The target is a thioesterase domain-containing protein.

Target sequence: MATILESPFIDALGVQLIKAVDGESEVRMPLQESHMNTWGIAHGGVTMTLLDAALAIAARSVAGDGVGVVTVEMKVNFMQPGRGELSGFGRILHRSTTMAYCEGEIRDSEGHFVAKALGTFKYMKRLAVGRDIVRQKLRSDPAATPGPSDA

Starting nanobody, numbered sequentially along the chain: EVQLVESGGGLVQPGGSLRLSCAASGVISSNASSGWFRQAPGKGREFVATHSIIFSEPRTNYADSVKGRFTISRDNAGNSVYLQMNSLRAEDTAVYYCLFGFALSGGNPSSYQYWGQGTQVTVSS

Predicted structure:
Amino acid sequence: MATILESPFIDALGVQLIKAVDGESEVRMPLQESHMNTWGIAHGGVTMTLLDAALAIAARSVAGDGVGVVTVEMKVNFMQPGRGELSGFGRILHRSTTMAYCEGEIRDSEGHFVAKALGTFKYMKRLAVGRDIVRQKLRSDPAATPGPSDA
Amino acid sequence: EVQLVESGGGLVQPGGSLRLSCAASGVISSNASSGWFRQAPGKGREFVATHSIIFSEPRTNYADSVKGRFTISRDNAGNSVYLQMNSLRAEDTAVYYCLFGFALSGGNPSSYQYWGQGTQVTVSS
């Protein structure tokens, strides 16, 4: 039931999903004026959000129906200014029954490193609420703990 | 400023082979993706192959129409990219364009910042 880009925040930023398969992800984000800091480069929070989305999408790409992820922690190194269009990549480094350990990187259109991250995510089943309760009945990831992550 | 120069095109019989080369001048990130698109007469540009470095690992991607017949490679210095084309067919006839830029998926031309002038490949008996 969960879709990877059902987050209104992620949608409002203009994040585009390019790939989410086998524990890897690619997302893309054309930068707009509202994403810039006062220096005219991507705000650090925007870059962090794109990384969080990339890592979470990678973690979720191997999860079954009704299983999401929550971000436990993420460390980000900001290396170069973000301009133009950013590409975000995520991958699972290791997965246990309840956790995914991921890495991510952000590149500009010329391949320069903008930022890199390591992150830890917990698998959770979504809790049923109202009419969506019946959709939580699926147990497709044998290791996942219930609950979604908006990453 | 970056300039890309393709070479190695020509006329070849069906079943033959060609090796395309592309040399970049100027400053190109060692992590930039490189690739090839082609354009047959009366058709739009078609993705052929990409070579990129993601998570410090080389990644290659090919259009289904060339998979198993074409091989993309990049030299260790990173300023040249090659396309080895084997088992050529008439439908491979096109102008081939070298590209540099960054994308893991190779299907969107707007993902590539630098394009060459093109080199003609003609497969004909």
């Amino acid at each position: 039931m969960a879709t990877i880009l059902e987050s209104p925040f992620i949608d409002a930023l203009g994040v585009q999903l390019i790939k989410a398969v086998d524990g890897e992800s690619e997302v893309r984000m054309p930068l707009q004026e509202s994403h810039m800091n006062t220096w005219g480069i991507a705000h650090g929070g925007v870059t962090m959000t794109l990384l969080d989305a990339a890592l979470a999408i990678a973690a979720r790409s191997v999860a079954g129906d009704g299983v999401g992820v929550v971000t436990v922690e993420m460390k980000v190194n900001f290396m170069q200014p973000g301009r133009g269009e950013l590409s975000g990549f995520g991958r699972i480094l290791h997965r246990s029954t309840t956790m995914a350990y991921c890495e991510g990187e952000i590149r500009d259109s010329e391949g320069h490193f903008v930022a890199k991250a390591l992150g830890t995510f917990k698998y959770m089943k979504r809790l049923a609420v109202g009419r969506d309760i019946v959709r939580q009945k699926l147990r497709s990831d044998p290791a996942a703990t219930p609950g979604p992550s908006d990453a | 400023e970056v300039q890309l120069v393709e070479s190695g095109g020509g006329l070849v019989q069906p079943g033959g082979s060609l090796r395309l080369s592309c040399a970049a001048s100027g400053v190109i990130s060692s992590n930039a993706s490189s690739g090839w698109f082609r354009q047959a007469p009366g058709k739009g540009r078609e993705f052929v192959a990409t070579h990129s470095i993601i998570f410090s690992e080389p990644r290659t991607n090919y259009a289904d129409s060339v998979k198993g017949r074409f091989t993309i490679s990049r030299d260790n210095a990173g300023n040249s990219v090659y396309l080895q084309m084997n088992s050529l067919r008439a439908e491979d006839t096109a102008v081939y364009y070298c590209l540099f830029g960054f994308a893991l998926s190779g299907g969107n031309p707007s993902s590539y910042q630098y394009w060459g002038q093109g080199t003609q490949v003609t497969v004909s008996s």

Every structure and binding effect here is computed rather than measured, reflecting how a prediction judges the interface.

Problem: What do Asn31→Tyr in the binder's CDR1 loop and Phe55→Leu in CDR2 do?

Solution: Predicted binding is far weaker, with no reliable placement on the target. Originally, Asn31 packs against target Arg107 and Phe113, while Phe55 lies across target strand residues Phe89 to Arg91 and Glu103 to Glu105. Either substitution could be responsible. The starting nanobody remains the template, the best design so far, on which each new one is built.

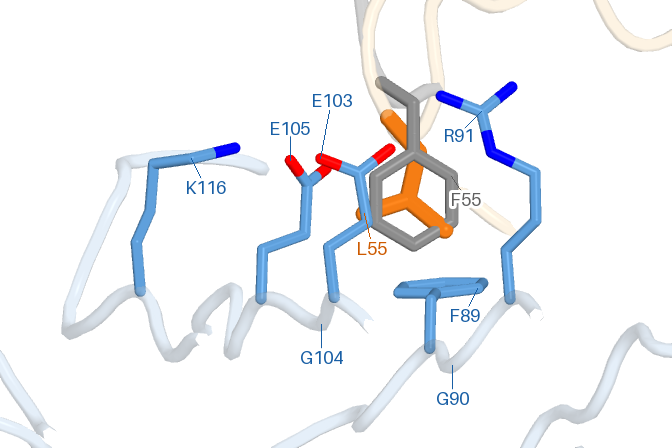
Phe55→Leu near target Phe89, Arg91 and Glu105, with the old side chain gray, the new one orange and target residues blue. These views use one predicted model apiece and draw its polar contacts as dashes; a bond that most other predictions lack is treated as absent in the text.

Problem: How does Ala32→Ser fare with Gly101→Leu and Leu104→Ile in CDR3?

Solution: The design ranks far lower, and its position is uncertain. In the template, Ala32 and Gly101 only graze the target loop from Ser109 to Gly111, and Leu104 rests on target Phe89. Crowding at 101 or altered branching at 104 may spoil the fit.

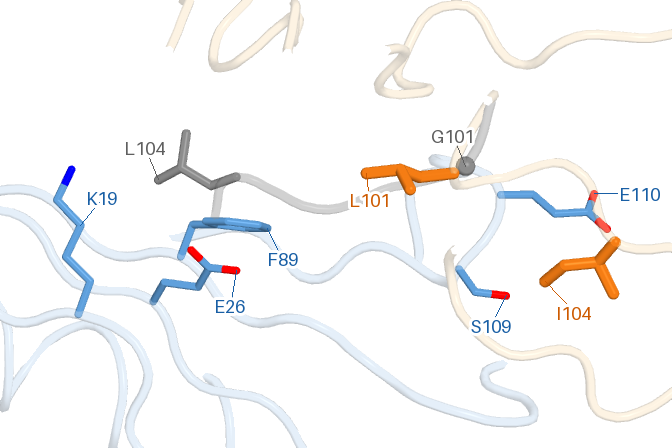
Leu104→Ile and Gly101→Leu overlaid on the template pose, near target Phe89 and Ser109.

Problem: What if Ser29→Arg accompanies Phe55→Leu?

Solution: The pair is predicted to impair binding severely, leaving no dependable pose. Ser29 only brushes target Glu110 to His112. Suspicion falls on losing the broadly packed Phe55 ring, as in the first design, though neither design isolates it.

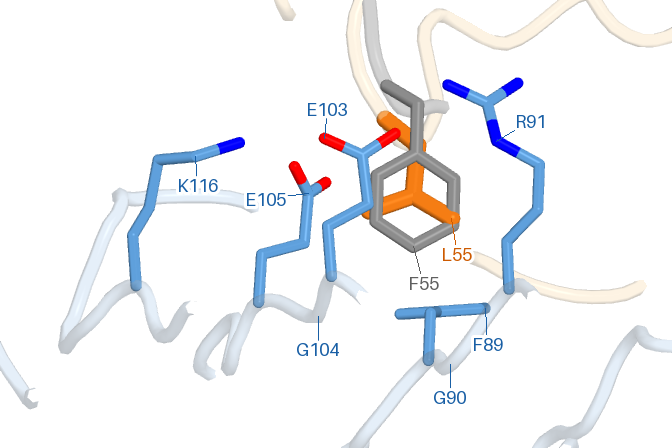
Phe55→Leu beside target Phe89 to Arg91 and Glu103 to Glu105.

Problem: What follows from Phe102→Gly and Leu104→Phe?

Solution: Predicted binding is stronger, and this becomes the template. Gly102 gives up packing against target Phe89, Arg107 and their neighbors but keeps the backbone-to-backbone hydrogen bond with target Ser109. Binder Ala103 now covers Phe89 and Arg107, while residue 104 moves from Phe89 to target Arg28. Asn31 loses target Phe113. The ring at 102 seems dispensable when a neighbor can replace it.

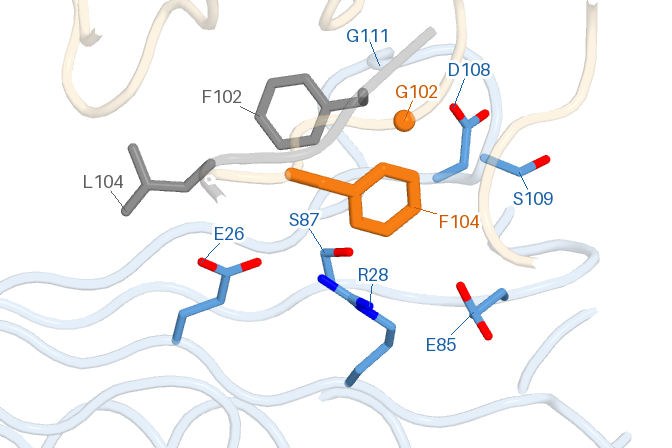
Phe102→Gly and Leu104→Phe with target Arg28, Ser87 and Ser109.

Problem: How do Ser29→Gln, Ile53→Arg and Ser105→Asn affect this template?

Solution: The design ranks far lower and cannot be placed confidently. The template has a backbone hydrogen bond from Ile53 to target Arg107, and Ser105 bonds to target Glu26. Arginine near Arg107 might be repelled, but the substitutions cannot be separated.

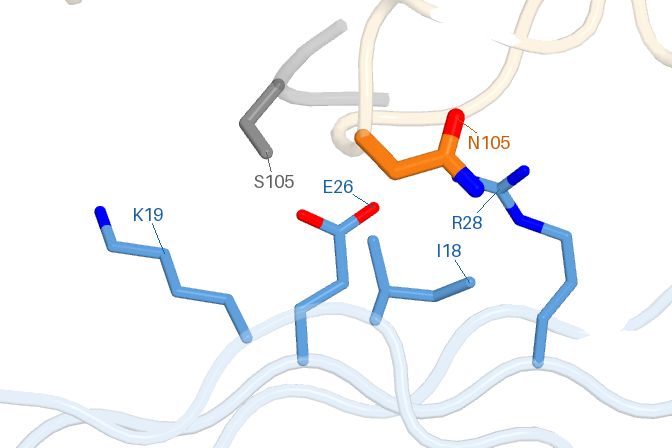
Ser105→Asn overlaid on the template pose, near target Glu26 and Arg28.

Problem: What about Asn31→Met, Ile53→Leu and Phe55→Tyr?

Solution: Predicted binding is much weaker, without a trustworthy pose. Asn31 and Ile53 normally make backbone hydrogen bonds to target Arg107, and Phe55 adds one to target Glu105 alongside its packing. Any of these could be disturbed.

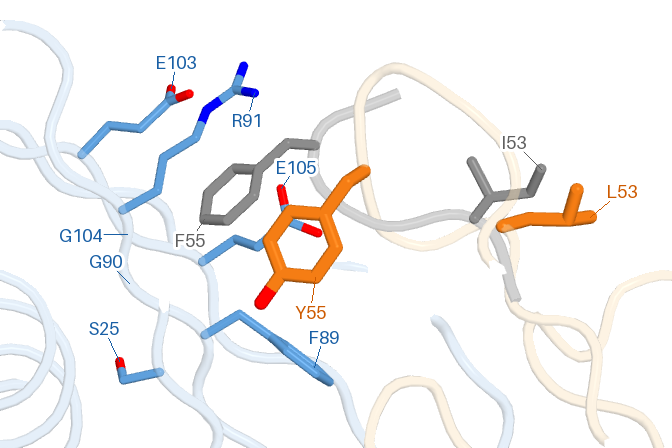
Phe55→Tyr and Ile53→Leu overlaid on the template pose, near target Phe89 and Glu105.

Problem: What happens with Ser29→Ala and Ala32→His in CDR1?

Solution: The design ranks lower. Both positions still only skim the target loop, but the pose shifts, perhaps to accommodate histidine. Gln113 loses its hydrogen bond to target Glu110, and Phe104 replaces Ala103 on target Phe89 and Arg107.

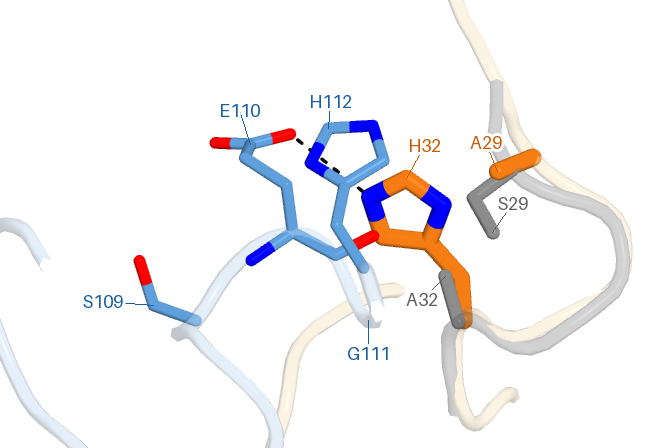
Ala32→His and Ser29→Ala beside target Ser109 to His112.

Problem: Does Gln113→Tyr in CDR3 change anything?

Solution: Predicted binding is about the same, so the template stays. Tyrosine packs against target Ser109 and Glu110 but gives up the hydrogen bond to Glu110, and binder Ser111 loses its bond to target Arg28. The gains and losses may cancel.

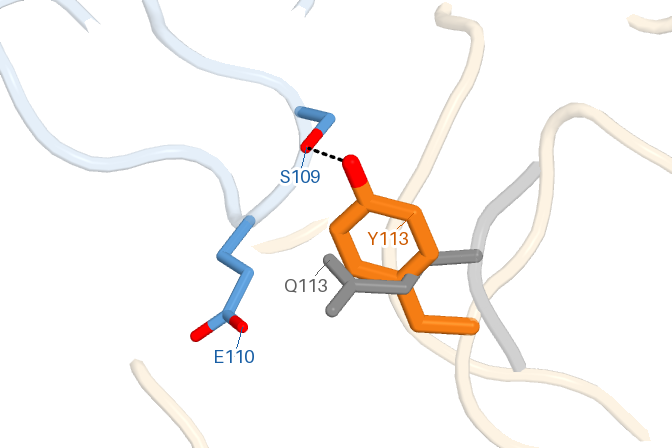
Gln113→Tyr with target Ser109 and Glu110.

Problem: What does Phe55→Tyr do alone?

Solution: It is predicted to impair binding greatly, and no credible pose emerges. Tyrosine adds only a hydroxyl, suggesting that the patch over target Gly90 and Gly104 lacks room or a partner for that polar group.

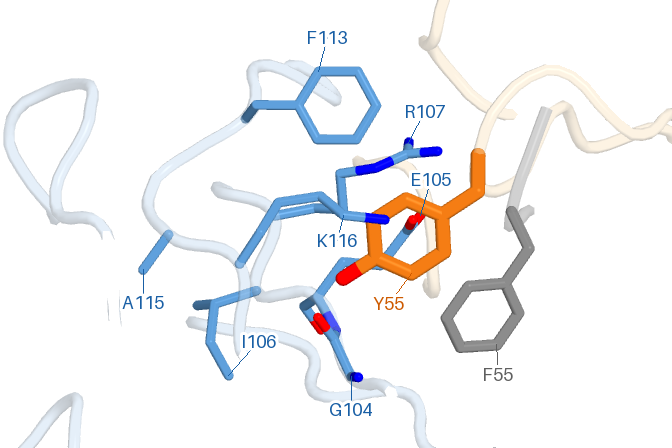
Phe55→Tyr overlaid on the template pose, near target Gly104, Glu105 and Arg107.

Problem: How do Ile54→Asp, Phe55→Trp and Phe104→Ile fare together?

Solution: The design ranks far lower, with its placement unresolved. Aspartate puts a charge where Ile54 packs against target Phe89, tryptophan enlarges the ring at 55, and isoleucine removes the ring lying on target Arg28. Each could contribute.

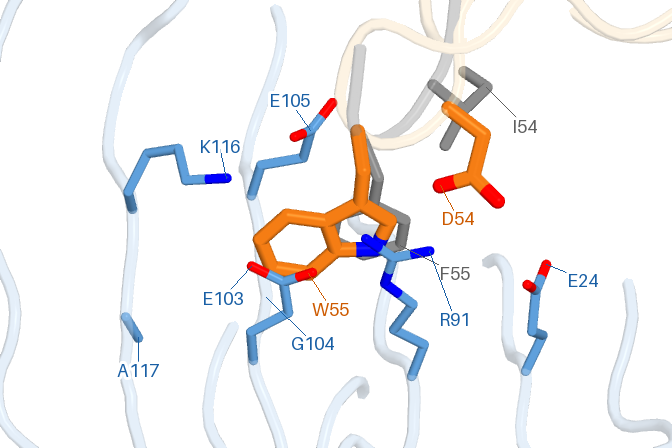
Phe55→Trp and Ile54→Asp overlaid on the template pose, near target Arg91 and Glu103.

Problem: What comes of Ile54→Phe and Arg59→Lys in CDR2?

Solution: Predicted binding is far weaker, and the pose is unreliable. Arg59 forms a salt bridge with target Glu24 in the template, despite the nearby positive charges of target Lys19 and Arg91. Lysine may reach Glu24 less well, or a ring at 54 may crowd target Phe89.

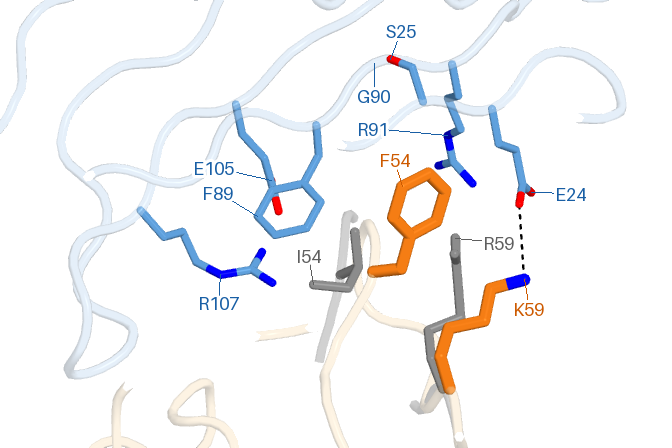
Ile54→Phe and Arg59→Lys with target Glu24, Phe89 and Arg91.

Problem: What is the effect of Phe55→Gln?

Solution: The design ranks far lower and finds no convincing placement. A flexible, polar amide probably cannot replace a flat, nonpolar ring over the target's glycines, which leave the strand backbone exposed.

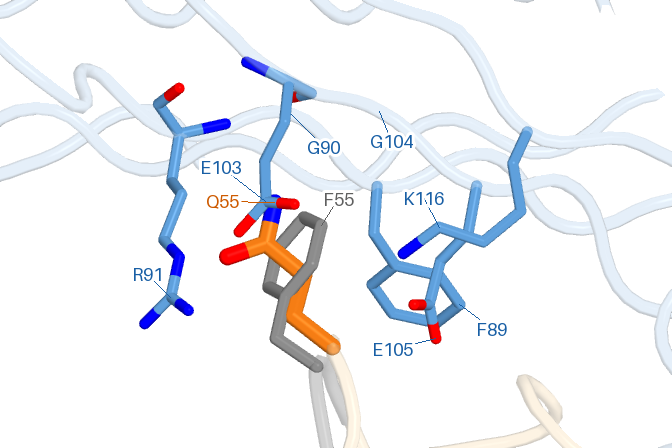
Phe55→Gln overlaid on the template pose, near target Gly90 and Gly104.

Problem: What do Asn31→Ser, Ile53→Leu and Ser111→Lys do?

Solution: They are predicted to impair binding. The backbone hydrogen bonds to target Arg107 survive, while residue 111 trades its hydrogen bond with target Arg28 for a salt bridge with target Glu85. Phe104 again displaces Ala103. Losing Arg28 may matter, but this design does not isolate that change.

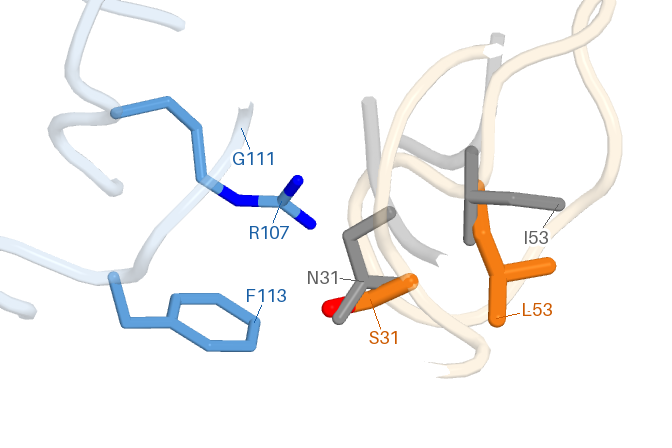
Asn31→Ser and Ile53→Leu with target Arg107, Gly111 and Phe113.

Problem: How does Gly102→Tyr compare with the template?

Solution: Predicted binding is weaker. Tyrosine packs against target Glu110 and Gly111 but loses the backbone bond to target Ser109. Binder Ser111 lets go of target Arg28, and Phe104 takes over Ala103's contacts. The new packing apparently does not repay the lost hydrogen bonds.

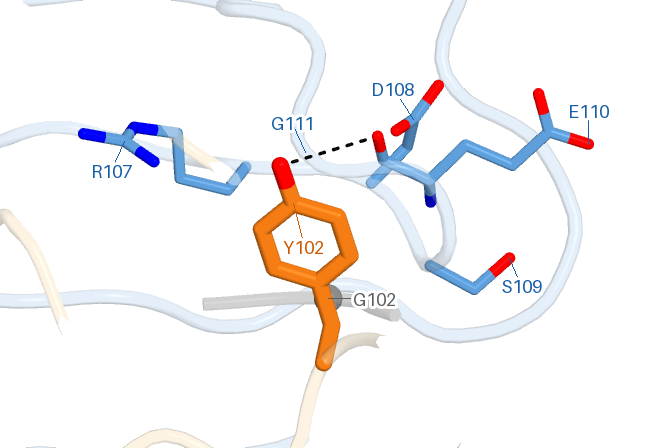
Gly102→Tyr beside target Arg107 to Gly111.

Problem: What does Ala103→Gly do in CDR3?

Solution: The design ranks higher and becomes the template. Gly103 makes no lasting contact, leaving target Phe89 and Arg107 to Phe104, and Gln113 gains a hydrogen bond to target Ser109. Phe104 also makes this move in lower-ranking designs, so the move alone is no explanation. Glycine may let it happen with less strain.

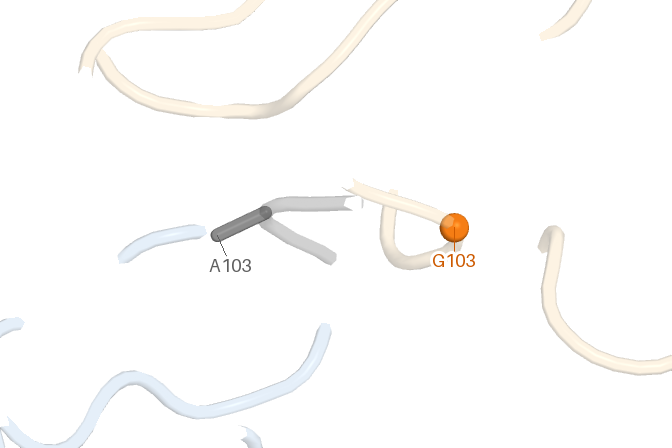
Ala103→Gly with the old binder laid onto the new pose and no target residue close enough to draw.

Problem: What results from Ile53→Val, Gly106→Ser and Ser111→Asp?

Solution: Together they are predicted to improve binding, and all enter the template. Asp111 packs against target Arg28, making a salt bridge and a backbone hydrogen bond where serine only hydrogen-bonds. Val53 keeps the bond to target Arg107. Ser106 newly grazes target Ile18 and Glu26, and Ser105 gains a backbone bond to Glu26. Charge pairing is a plausible cause, though not isolated.

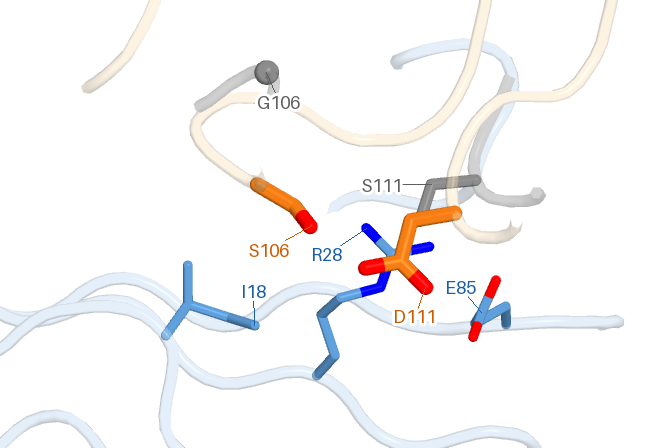
Ser111→Asp and Gly106→Ser with target Ile18, Arg28 and Glu85.

Problem: How do Ala32→Leu and Ser34→Ala fare in CDR1?

Solution: Predicted binding is weaker, so the template stands. Leu32 presses on target Glu110, which alanine only brushes, and residue 34 stays out of steady contact. Gly102 and Gln113 lose their hydrogen bonds to target Ser109, and Asp111 loses its backbone bond to target Arg28. The added bulk may nudge CDR3 away.

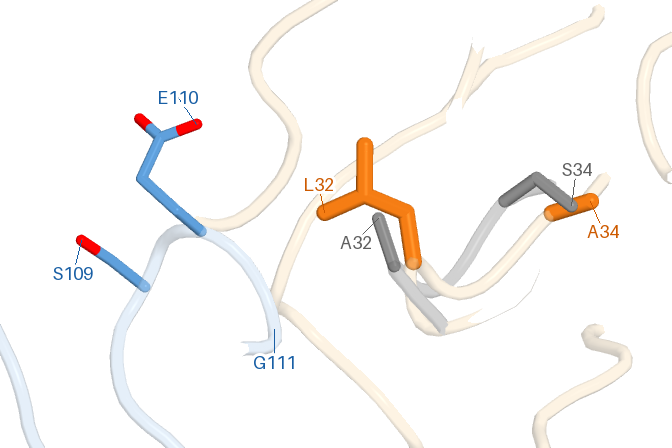
Ala32→Leu and Ser34→Ala with target Ser109, Glu110 and Gly111.

The best design overall carries Ile53→Val, Phe102→Gly, Ala103→Gly, Leu104→Phe, Gly106→Ser and Ser111→Asp. It ranks far higher than the start, and its interface is predicted with moderate confidence.

Final sequence: EVQLVESGGGLVQPGGSLRLSCAASGVISSNASSGWFRQAPGKGREFVATHSVIFSEPRTNYADSVKGRFTISRDNAGNSVYLQMNSLRAEDTAVYYCLFGGGFSSGNPSDYQYWGQGTQVTVSS

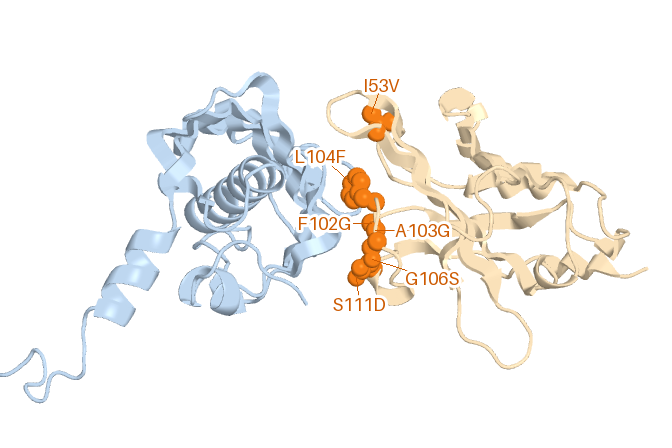
The final complex, with the target pale blue, the binder pale orange and side chains that differ from the start as orange spheres.

Against this target, the predictions favor phenylalanine at binder position 55, lying over target Gly90 and Gly104, with Ile54 against target Phe89. In CDR3 they favor glycines at 102 and 103, followed by Phe104 on target Ser87, Phe89 and Arg107. Complementary charges surround this packing: binder Glu57, Arg59 and Asp111 pair with target Arg91, Glu24 and Arg28, respectively. Hydrogen bonds tie binder positions 31 and 53 to target Arg107, 105 to target Glu26, and 102, 113 and 114 to the target's Ser109–Glu110 loop.

The predictions disfavor replacing Phe55, even with tyrosine, and gaining loop packing at the cost of the backbone bond to target Ser109. Larger residues at 32 and substitutions at 54 also look unfavorable, although they appear only alongside other changes.